Antibody Fv mutants against a Chromatiaceae sulfurtransferase

The target was a sulfurtransferase from Chromatiaceae: MFTTTTELAGRTLEFNKAGYLVSFDDWDREIAQALASQEGLALTERHWKVIEFLRAYYRIHEIPPSPRVIIQAIGQELSVYGPYTRKHLEALFLNGGCKQACRIAGLPRAYCQFC

The starting antibody Fv, numbered sequentially along each chain, was: VH: EVQLVQSGAEVKKPGSSVKVSCKASGGSISIEGISWVRQAPGQGLEWMGAIIPRFGYINYAQKFQGRVTITADESTSTAYMELSSLRSEDTAVYYCAREPDEHFERRYWGQGTLVTVSS VL: NFMLTQPHSVSESPGKTVTISCTRSSGSIEPFYVQWYQQRPGSAPTTVIYEDTKRPSGVPDRFSGSIDSSSNSASLTISGLKTEDEADYYCQSFDQKSESKVFGGGTKLTVL

Modelled complex:
């Protein structure tokens, strides 16, 4: 398995070829901001809610949540104009929603197949 | 070091309920996510459900849906599992479990709580 | 719903190698990480393998995990067996449809 070593926020980190952090424990908020900046994304409170849910869910189940699970769990906190949908989640994360969210959240094996 | 300390053993009659507690202590540990697993005597591990209190996420195994209630009190770092309509086959050791925030490597388990259901 | 099938028991002599299988009955095993737990009598389980192949700190490198997509199975391999390895071993994976953890039936390892 190929990995790439990158210096980010003053730390040396390993990433796989798809851009996912290899070690779940190497993540912190500064790493998340650095990753988002590389993709041109400014993290808002809504972004942090998704990121924090992804990490909490992964800690329990050791797999990323589907978009449906994300919406069911925190969709009300994310919504501004009625029910939060998959399209809203994708708009929040510019590159297809949950794939970008998983990378920024530092999930080591995040395959958001339903993004 | 993180410890999950569970309430003591209980003897219950069929048809009653039991509520097992699981308190996280040591270090700066929260109950950000707790799973419940049981093990009947001489049997394997059986997942019952999980809670992520911060996000209001609760999920129960289908087998226990309708009989199990999992709750948490973040202010005391304590999770609870309540199983109702107890039967003799609910006799088991009940475990709570979580992994630390910084180390995904290890799931911490409580010491177990023996619940005996007998008439 | 799927099952994870493990042999009920395995035995081997000290110093030898044992492999414990964990076969998923339906759906692919590959997308979902497999954990392995060791449980000694009277004790809570402890993790010996997580994320298919990774060892927690303190677990000897003679414990290894692997995935075989063609047989839809995971394996725990313990080399250089010691008498202290005598325990029950459980695999565990995730059922995405029900959002549930699924444990294998367990394997009793005897070191003769």
């Amino acid at each position: 398995m190929f990995t790439t070593t990158t210096e980010l926020a003053g730390r040396t980190l390993e990433f796989n070829k798809a851009g996912y952090l290899v070690s779940f424990d190497d993540w912190d908020r500064e790493i998340a901001q650095a990753l988002a900046s590389q993709e041109g994304l400014a993290l808002t409170e809504r972004h942090w809610k998704v990121i924090e849910f992804l990490r909490a869910y992964y800690r329990i189940h050791e797999i990323p949540p589907s978009p449906r699970v994300i919406i069911q769990a925190i969709g009300q906190e994310l919504s501004v104009y009625g029910p939060y949908t998959r399209k809203h989640l994708e708009a929040l994360f510019l590159n297809g929603g949950c794939k970008q969210a998983c990378r920024i959240a530092g999930l080591p094996r995040a395959y958001c197949q339903f993004c | 070091e993180v410890q999950l300390v569970q309430s003591g053993a209980e003897v219950k009659k069929p048809g009653s309920s039991v509520k097992v507690s699981c308190k996280a202590s040591g270090g700066s540990i929260s109950i950000e996510g707790i799973s419940w697993v049981r093990q009947a005597p001489g049997q394997g591990l059986e997942w019952m459900g999980a809670i992520i209190p911060r996000f209001g996420y609760i999920n129960y195994a289908q087998k226990f849906q309708g009989r199990v209630t999992i709750t948490a009190d973040e202010s005391t770092s304590t999770a609870y599992m309540e199983l109702s309509s107890l039967r003799s086959e609910d006799t088991a050791v009940y475990y709570c479990a979580r992994e630390p925030d910084e180390h995904f490597e290890r799931r911490y388990w409580g010491q177990g709580t023996l619940v005996t259901v007998s008439s | 719903n799927f099952m994870l099938t493990q042999p009920h028991s395995v035995s081997e002599s000290p110093g030898k190698t044992v492999t414990i299988s964990c076969t998923r009955s339906s759906g692919s095993i590959e997308p979902f990480y497999v954990q392995w737990y060791q449980q000694r009598p009277g004790s809570a389980p402890t993790t010996v393998i997580y994320e298919d192949t990774k060892r927690p700190s303190g677990v000897p490198d003679r414990f290894s995990g692997s995935i075989d997509s063609s047989s839809n199975s995971a394996s725990l391999t313990i080399s250089g067996l010691k008498t202290e390895d005598e325990a029950d071993y459980y695999c565990q994976s995730f059922d995405q449809k029900s959002e549930s953890k699924v444990f294998g039936g367990g394997t009793k390892l005897t070191v003769l």

All structures and effects on binding described here were predicted, so they are presumably fair estimates, but none was measured.

Mutant 1. Heavy-chain E99R, in CDR-H3, raised computed binding far above that of the starting design. The glutamate had rested against target Arg59, but its negative charge lay close to that of target Glu62. The arginine lay against Glu62 and formed a salt bridge with it. Elsewhere, light-chain Lys101 gained a salt bridge to target Glu62, light-chain Gln35 lost its hydrogen bond to that residue, and heavy-chain Glu32 traded its salt bridge with target Arg59 for simple contact. Turning a repulsion into an attraction probably accounted for most of the gain. The edit was carried forward in the running best.

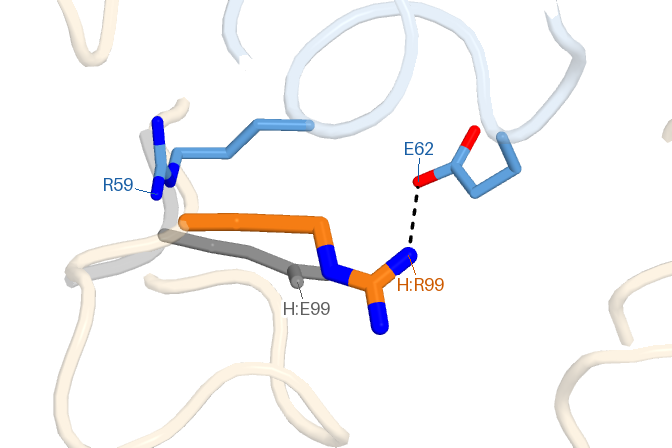
Heavy-chain E99R, with the old side chain in gray, the new one in orange, and target Arg59 and Glu62 in blue. The close-ups each come from a single predicted structure, whose polar contacts are dashed; the text counts only contacts that most of the models share.

Mutant 2. With heavy-chain F55S, in CDR-H2, the design ranked far worse than the running best. The phenylalanine ring had covered a helical patch formed by target Glu52, Phe53, Ala56 and Ile74, of which serine reached only Phe53. A small polar side chain presumably could not bury this largely nonpolar surface as the ring had done. The edit was dropped.

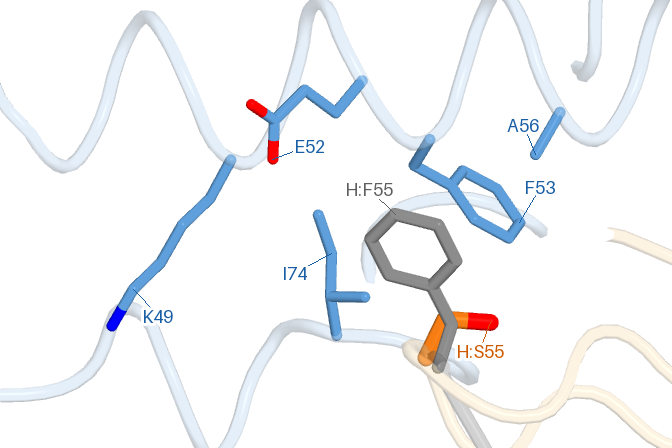
Heavy-chain F55S beside target Lys49, Glu52, Phe53, Ala56 and Ile74.

Mutant 3. Light-chain K101L, in CDR-L3, sent computed binding down and was not kept. The lysine had donated a hydrogen bond to the backbone of target Ile60 and paired with target Glu62. Leucine could do neither and only grazed target Ile60 and His61, while light-chain Gln35 regained its hydrogen bond to target Glu62. This mutant alone could not show whether the cost lay in losing the lysine or in a poor fit of the leucine.

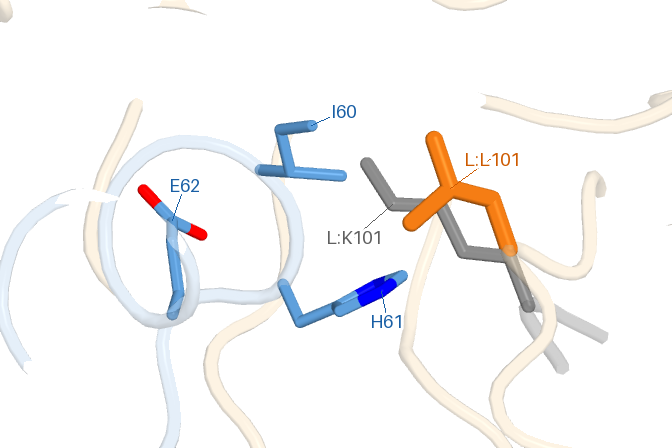
Light-chain K101L with target Ile60, His61 and Glu62.

Mutant 4. The CDR-H2 edit heavy-chain I52L left computed binding about where it was. Isoleucine had sat against target Ala56 and Ile60, and leucine kept those contacts while also reaching target Tyr57. Heavy-chain Tyr57 now met target Ile60, and heavy-chain Glu102 met target Ser23 and Asp25, with no net benefit. Either aliphatic side chain seemed to suit this nonpolar spot, and the running best kept its isoleucine.

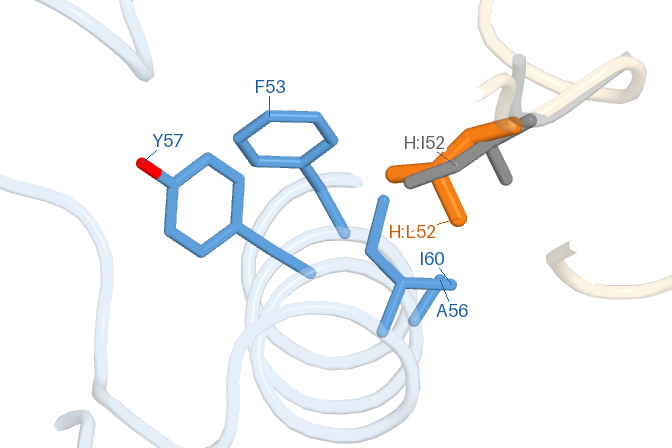
Heavy-chain I52L among target Phe53, Ala56, Tyr57 and Ile60.

Mutant 5. Heavy-chain G33L, in CDR-H1, ranked worse and was set aside. Glycine had only brushed target Ile60, whereas leucine pressed against both Arg59 and Ile60. Heavy-chain Ala50 also gained contact with target Ile60, but heavy-chain Glu32 lost its contact with target Arg59. The added bulk may have crowded this part of the interface, or the loop may have needed the backbone freedom of glycine.

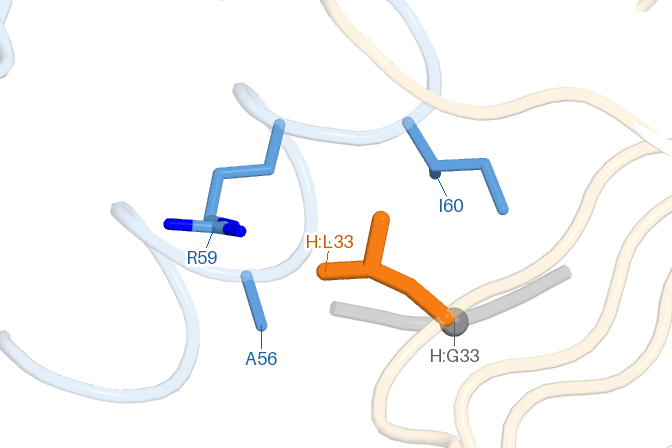
Heavy-chain G33L next to target Ala56, Arg59 and Ile60.

Mutant 6. After light-chain Q35N, in CDR-L1, computed binding went down. Glutamine had lain against target Glu62, and the shorter asparagine formed a hydrogen bond to it. Light-chain Lys101 lost its salt bridge to that glutamate, although light-chain Asp52 gained one with target Arg109 and heavy-chain Asp101 came against target Asp25. The new hydrogen bond may have come at the price of a less favorable arrangement of polar groups around target Glu62. The running best was unchanged.

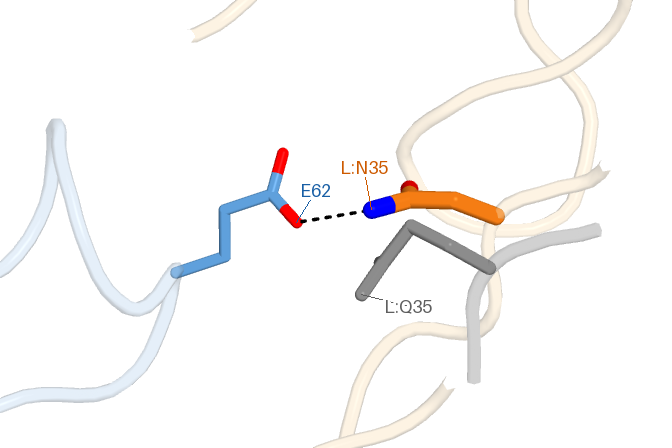
Light-chain Q35N and target Glu62.

Mutant 7. Light-chain F94L, in CDR-L3, ranked far worse and was discarded. Leucine touched the same target residues as phenylalanine, His61 and Ile63. Light-chain Gln35 lost contact with target Glu62, while light-chain Glu99 reached target Tyr57 and heavy-chain Arg99 gained a hydrogen bond to the backbone of target Arg59. These shifts did not explain so large a drop. Possibly the broad, flat ring fitted against the histidine and isoleucine more closely than a branched side chain could.

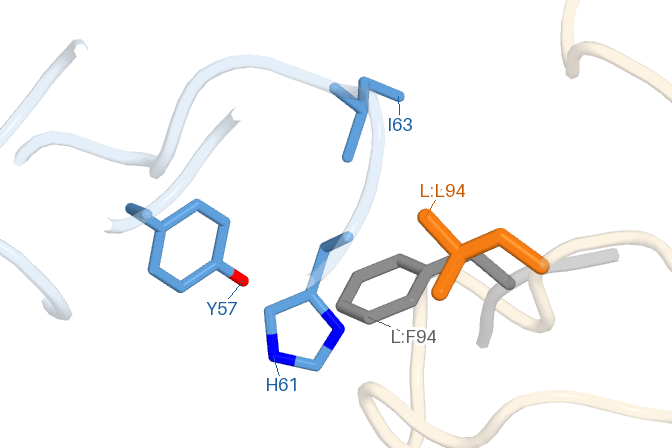
Light-chain F94L with target Tyr57, His61 and Ile63.

Mutant 8. Heavy-chain Y57R, in CDR-H2, lowered computed binding. The heavy-chain tyrosine had leaned on target Tyr57 and made a hydrogen bond to target His61. Arginine only skimmed target Tyr57, Val69, Gln72 and Ala73. Other residues moved in, with heavy-chain Ile52 meeting target Tyr57 and heavy-chain Asn59 bonding to target His61, but they apparently could not replace a rigid ring that supplied both packing and a hydrogen bond. The tyrosine stayed.

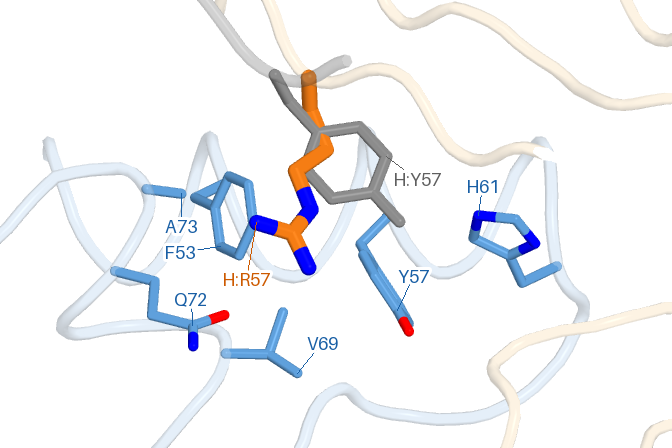
Heavy-chain Y57R near target Tyr57, His61, Val69, Gln72 and Ala73.

Mutant 9. The design carrying heavy-chain F55K, in CDR-H2, ranked far worse and was not kept. It could not be placed reliably on the target, so nothing could be said of the lysine's contacts. Lysine is long, but it is flexible and charged. Taken with the serine mutant, the result suggested that the patch at target Glu52, Phe53, Ala56 and Ile74 favored a large nonpolar face, even with a glutamate available for charge pairing.

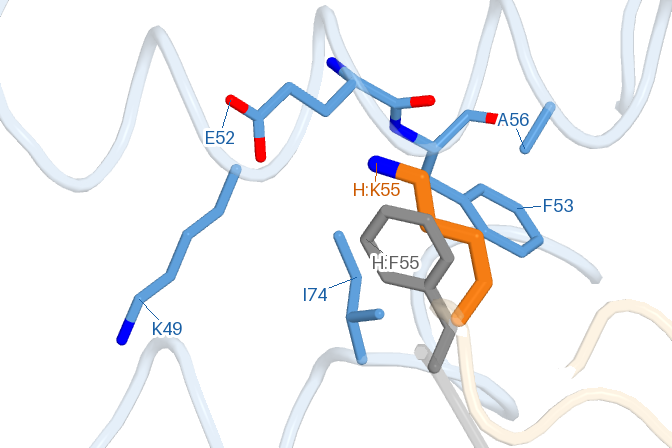
Heavy-chain F55K, laid onto the earlier design's pose, with target Lys49, Glu52, Phe53, Ala56 and Ile74.

Mutant 10. Light-chain Q35A, in CDR-L1, made no clear difference to computed binding. Alanine gave up the glutamine's contact with target Glu62 and found no lasting partner. Hydrogen bonds involving the backbone appeared between heavy-chain Arg99 and target Arg59, and between light-chain Pro31 and target Arg109. The glutamine therefore seemed dispensable, and the earlier penalty probably reflected something particular to asparagine, since an even shorter side chain was tolerated. The edit was not carried forward.

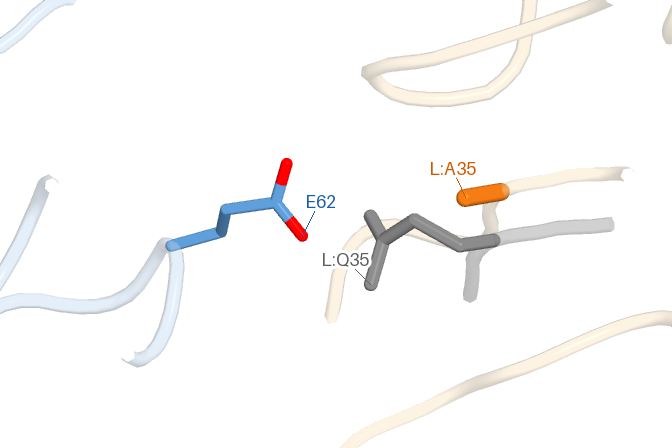
Light-chain Q35A beside target Glu62.

Mutant 11. With light-chain K101V, in CDR-L3, the design ranked about level with the running best, which stayed as it was. Valine lost the lysine's hydrogen bond to the backbone of target Ile60 and its salt bridge with target Glu62, and made only faint contact with target His61. Heavy-chain Arg99 gained a hydrogen bond to the backbone of target Arg59, which may have compensated. Since leucine had lost the same lysine contacts, their loss alone was unlikely to explain its poorer result.

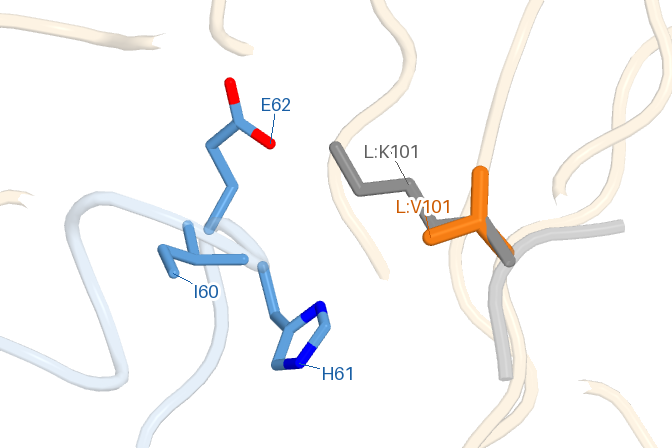
Light-chain K101V with target Ile60, His61 and Glu62.

Mutant 12. Heavy-chain Y57D, in CDR-H2, brought computed binding down steeply and was dropped. The prediction gave no dependable arrangement of the complex. Aspartate lacks the ring that had lain on target Tyr57 and was probably too short to reproduce the hydrogen bond to target His61. Side chains of either charge had now ranked below tyrosine, which pointed to a preference for its shape and neutral, aromatic character.

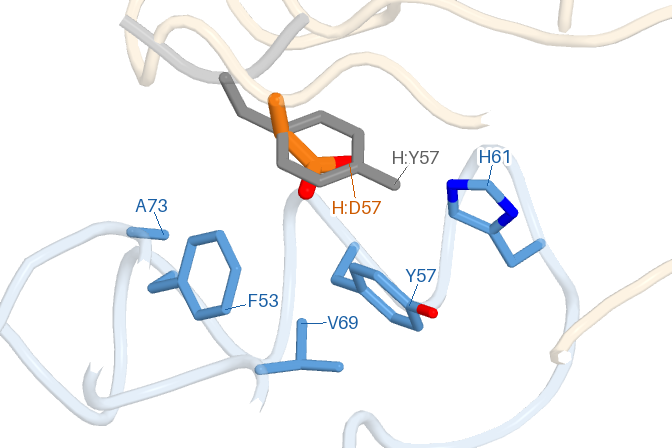
Heavy-chain Y57D, laid onto the earlier design's pose, with target Phe53, Tyr57, His61, Val69 and Ala73.

Mutant 13. Light-chain Y33I, in CDR-L1, ranked about the same as the running best. Tyrosine had rested on target Tyr58 and Arg109, and isoleucine held those contacts while adding target Glu62. The hydrogen bond from heavy-chain Arg99 to the backbone of target Arg59 appeared here too. Nonpolar bulk seemed sufficient at this position, without a ring or hydroxyl. The edit was not adopted.

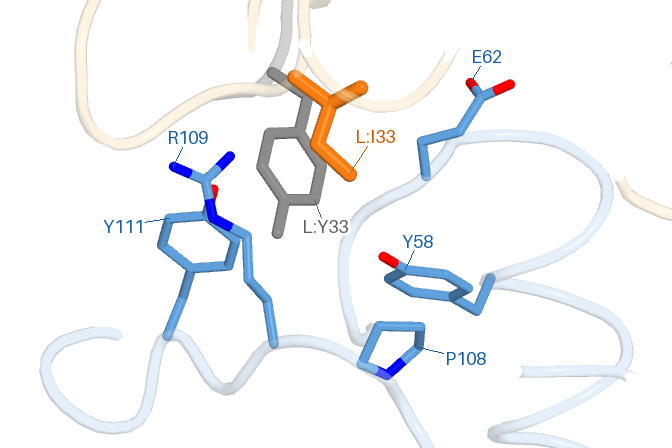
Light-chain Y33I among target Tyr58, Glu62, Pro108, Arg109 and Tyr111.

Mutant 14. After heavy-chain I31N, in CDR-H1, computed binding went up. Isoleucine had made only glancing contact with target Ala56 and Arg59, and asparagine just brushed Ala56. Heavy-chain Arg54 settled against target Glu52, though it also came near the like charge of target Arg29. Heavy-chain Arg99 bonded to the backbone of target Arg59, as it had in mutants that brought no gain. The contacts thus offered no clear cause, although a polar residue may have suited this lightly buried position. The edit joined heavy-chain E99R in the running best.

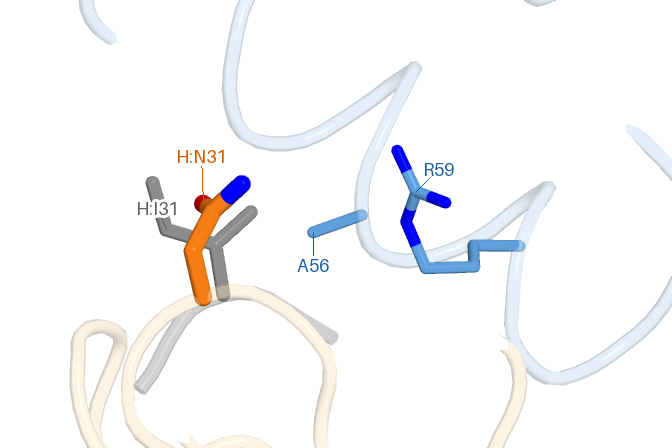
Heavy-chain I31N next to target Ala56 and Arg59.

Mutant 15. Light-chain I29T, in CDR-L1, ranked better and was carried forward. Isoleucine had made no consistent contact with the target, and threonine scarcely reached target Phe114. The larger changes were elsewhere: light-chain Tyr33 came against target Ile63 and Tyr111, and light-chain Gln92 formed a hydrogen bond to target Glu62. Meanwhile, light-chain Phe32 left target Ile63 and Phe114, and heavy-chain Trp47 left target His61. The benefit was probably indirect, with the smaller side chain letting the loop settle differently.

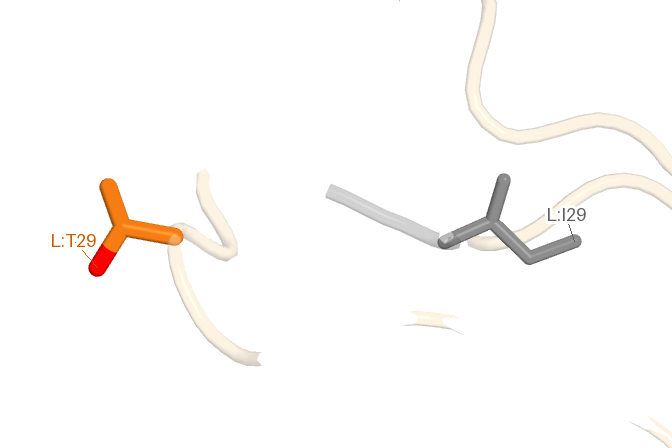
Light-chain I29T, with the old binder laid onto the new pose and no target residue near enough to be drawn.

Mutant 16. With heavy-chain D101E, in CDR-H3, computed binding held roughly steady. Aspartate had formed a salt bridge with target Arg59, whereas the longer glutamate simply lay against it. That particular salt bridge apparently mattered little, at least while a negative charge remained nearby. The running best kept the aspartate.

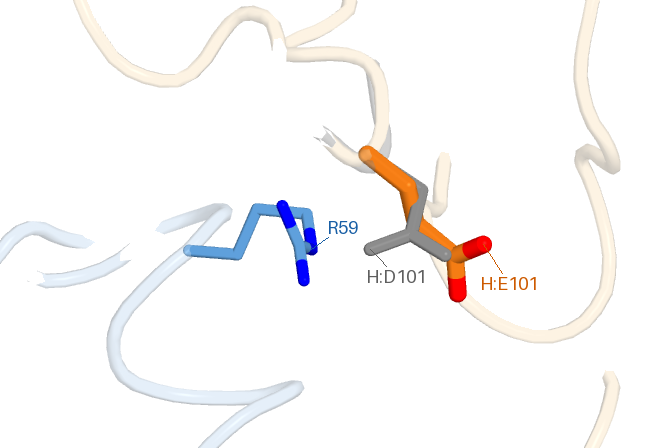
Heavy-chain D101E and target Arg59.

Mutant 17. Light-chain E51V, in CDR-L2, ranked neither clearly better nor worse and was not kept. Glutamate had accepted a hydrogen bond from target Tyr58, while valine only grazed target Tyr58 and Arg109. The bond may have been worth little because both partners could bond to water instead.

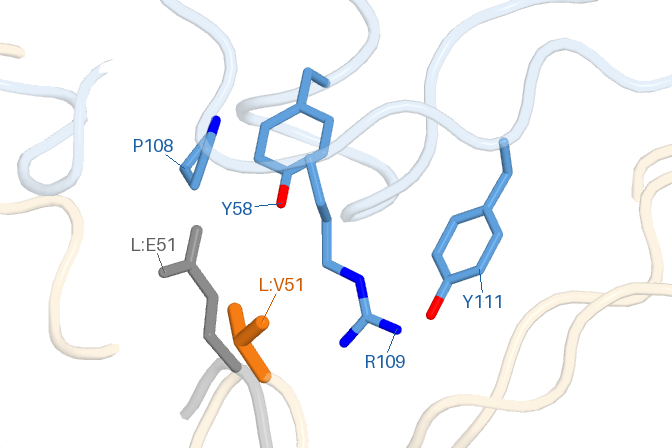
Light-chain E51V with target Tyr58, Pro108, Arg109 and Tyr111.

The best design overall was mutant 15, which combined heavy-chain E99R, heavy-chain I31N and light-chain I29T. It ranked far better than the starting design, and its interface was predicted with confidence.

Its sequence was: VH: EVQLVQSGAEVKKPGSSVKVSCKASGGSISNEGISWVRQAPGQGLEWMGAIIPRFGYINYAQKFQGRVTITADESTSTAYMELSSLRSEDTAVYYCARRPDEHFERRYWGQGTLVTVSS VL: NFMLTQPHSVSESPGKTVTISCTRSSGSTEPFYVQWYQQRPGSAPTTVIYEDTKRPSGVPDRFSGSIDSSSNSASLTISGLKTEDEADYYCQSFDQKSESKVFGGGTKLTVL

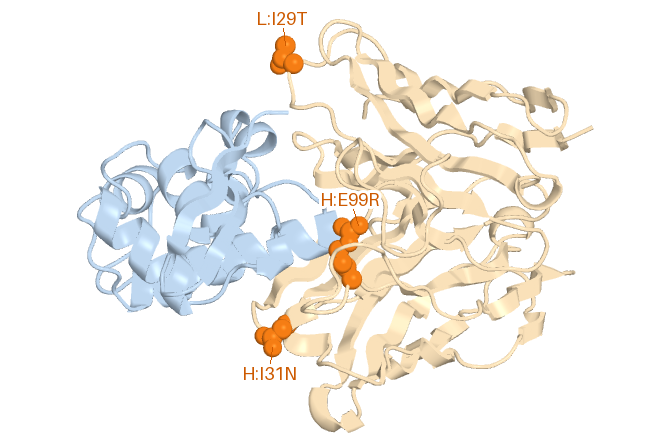
The whole final complex, with the target in pale blue, the binder in pale orange, and the side chains from heavy-chain I31N, heavy-chain E99R and light-chain I29T as orange spheres.

Against this target, the predictions favored aromatic side chains over the stretch from target Glu52 to Ile63, together with positive charge beside target Glu62. Heavy-chain Phe55 covered the patch around target Phe53, Ala56 and Ile74. Heavy-chain Tyr57 lay on target Tyr57 and bonded to target His61, and light-chain Phe94 sat against target His61 and Ile63. Every replacement tried for these rings ranked worse. Arginine at heavy-chain position 99 gave the only large gain, and in the final design heavy-chain Arg107 and light-chain Lys101 also paired with target Glu62.

Around that core, the predictions favored glycine over leucine at heavy-chain position 33 and accepted either isoleucine or leucine at heavy-chain position 52. They preferred small polar residues to isoleucine at heavy-chain position 31 and light-chain position 29. Light-chain Tyr33, light-chain Glu51 and heavy-chain Asp101 each tolerated the replacement tried. Tolerance at light-chain positions 35 and 101 depended on the residue: alanine and valine, respectively, were neutral, while asparagine and leucine ranked worse. For computed binding, the main things to avoid were an acidic side chain facing target Glu62, added bulk at heavy-chain position 33, and the loss of any of the core aromatic rings.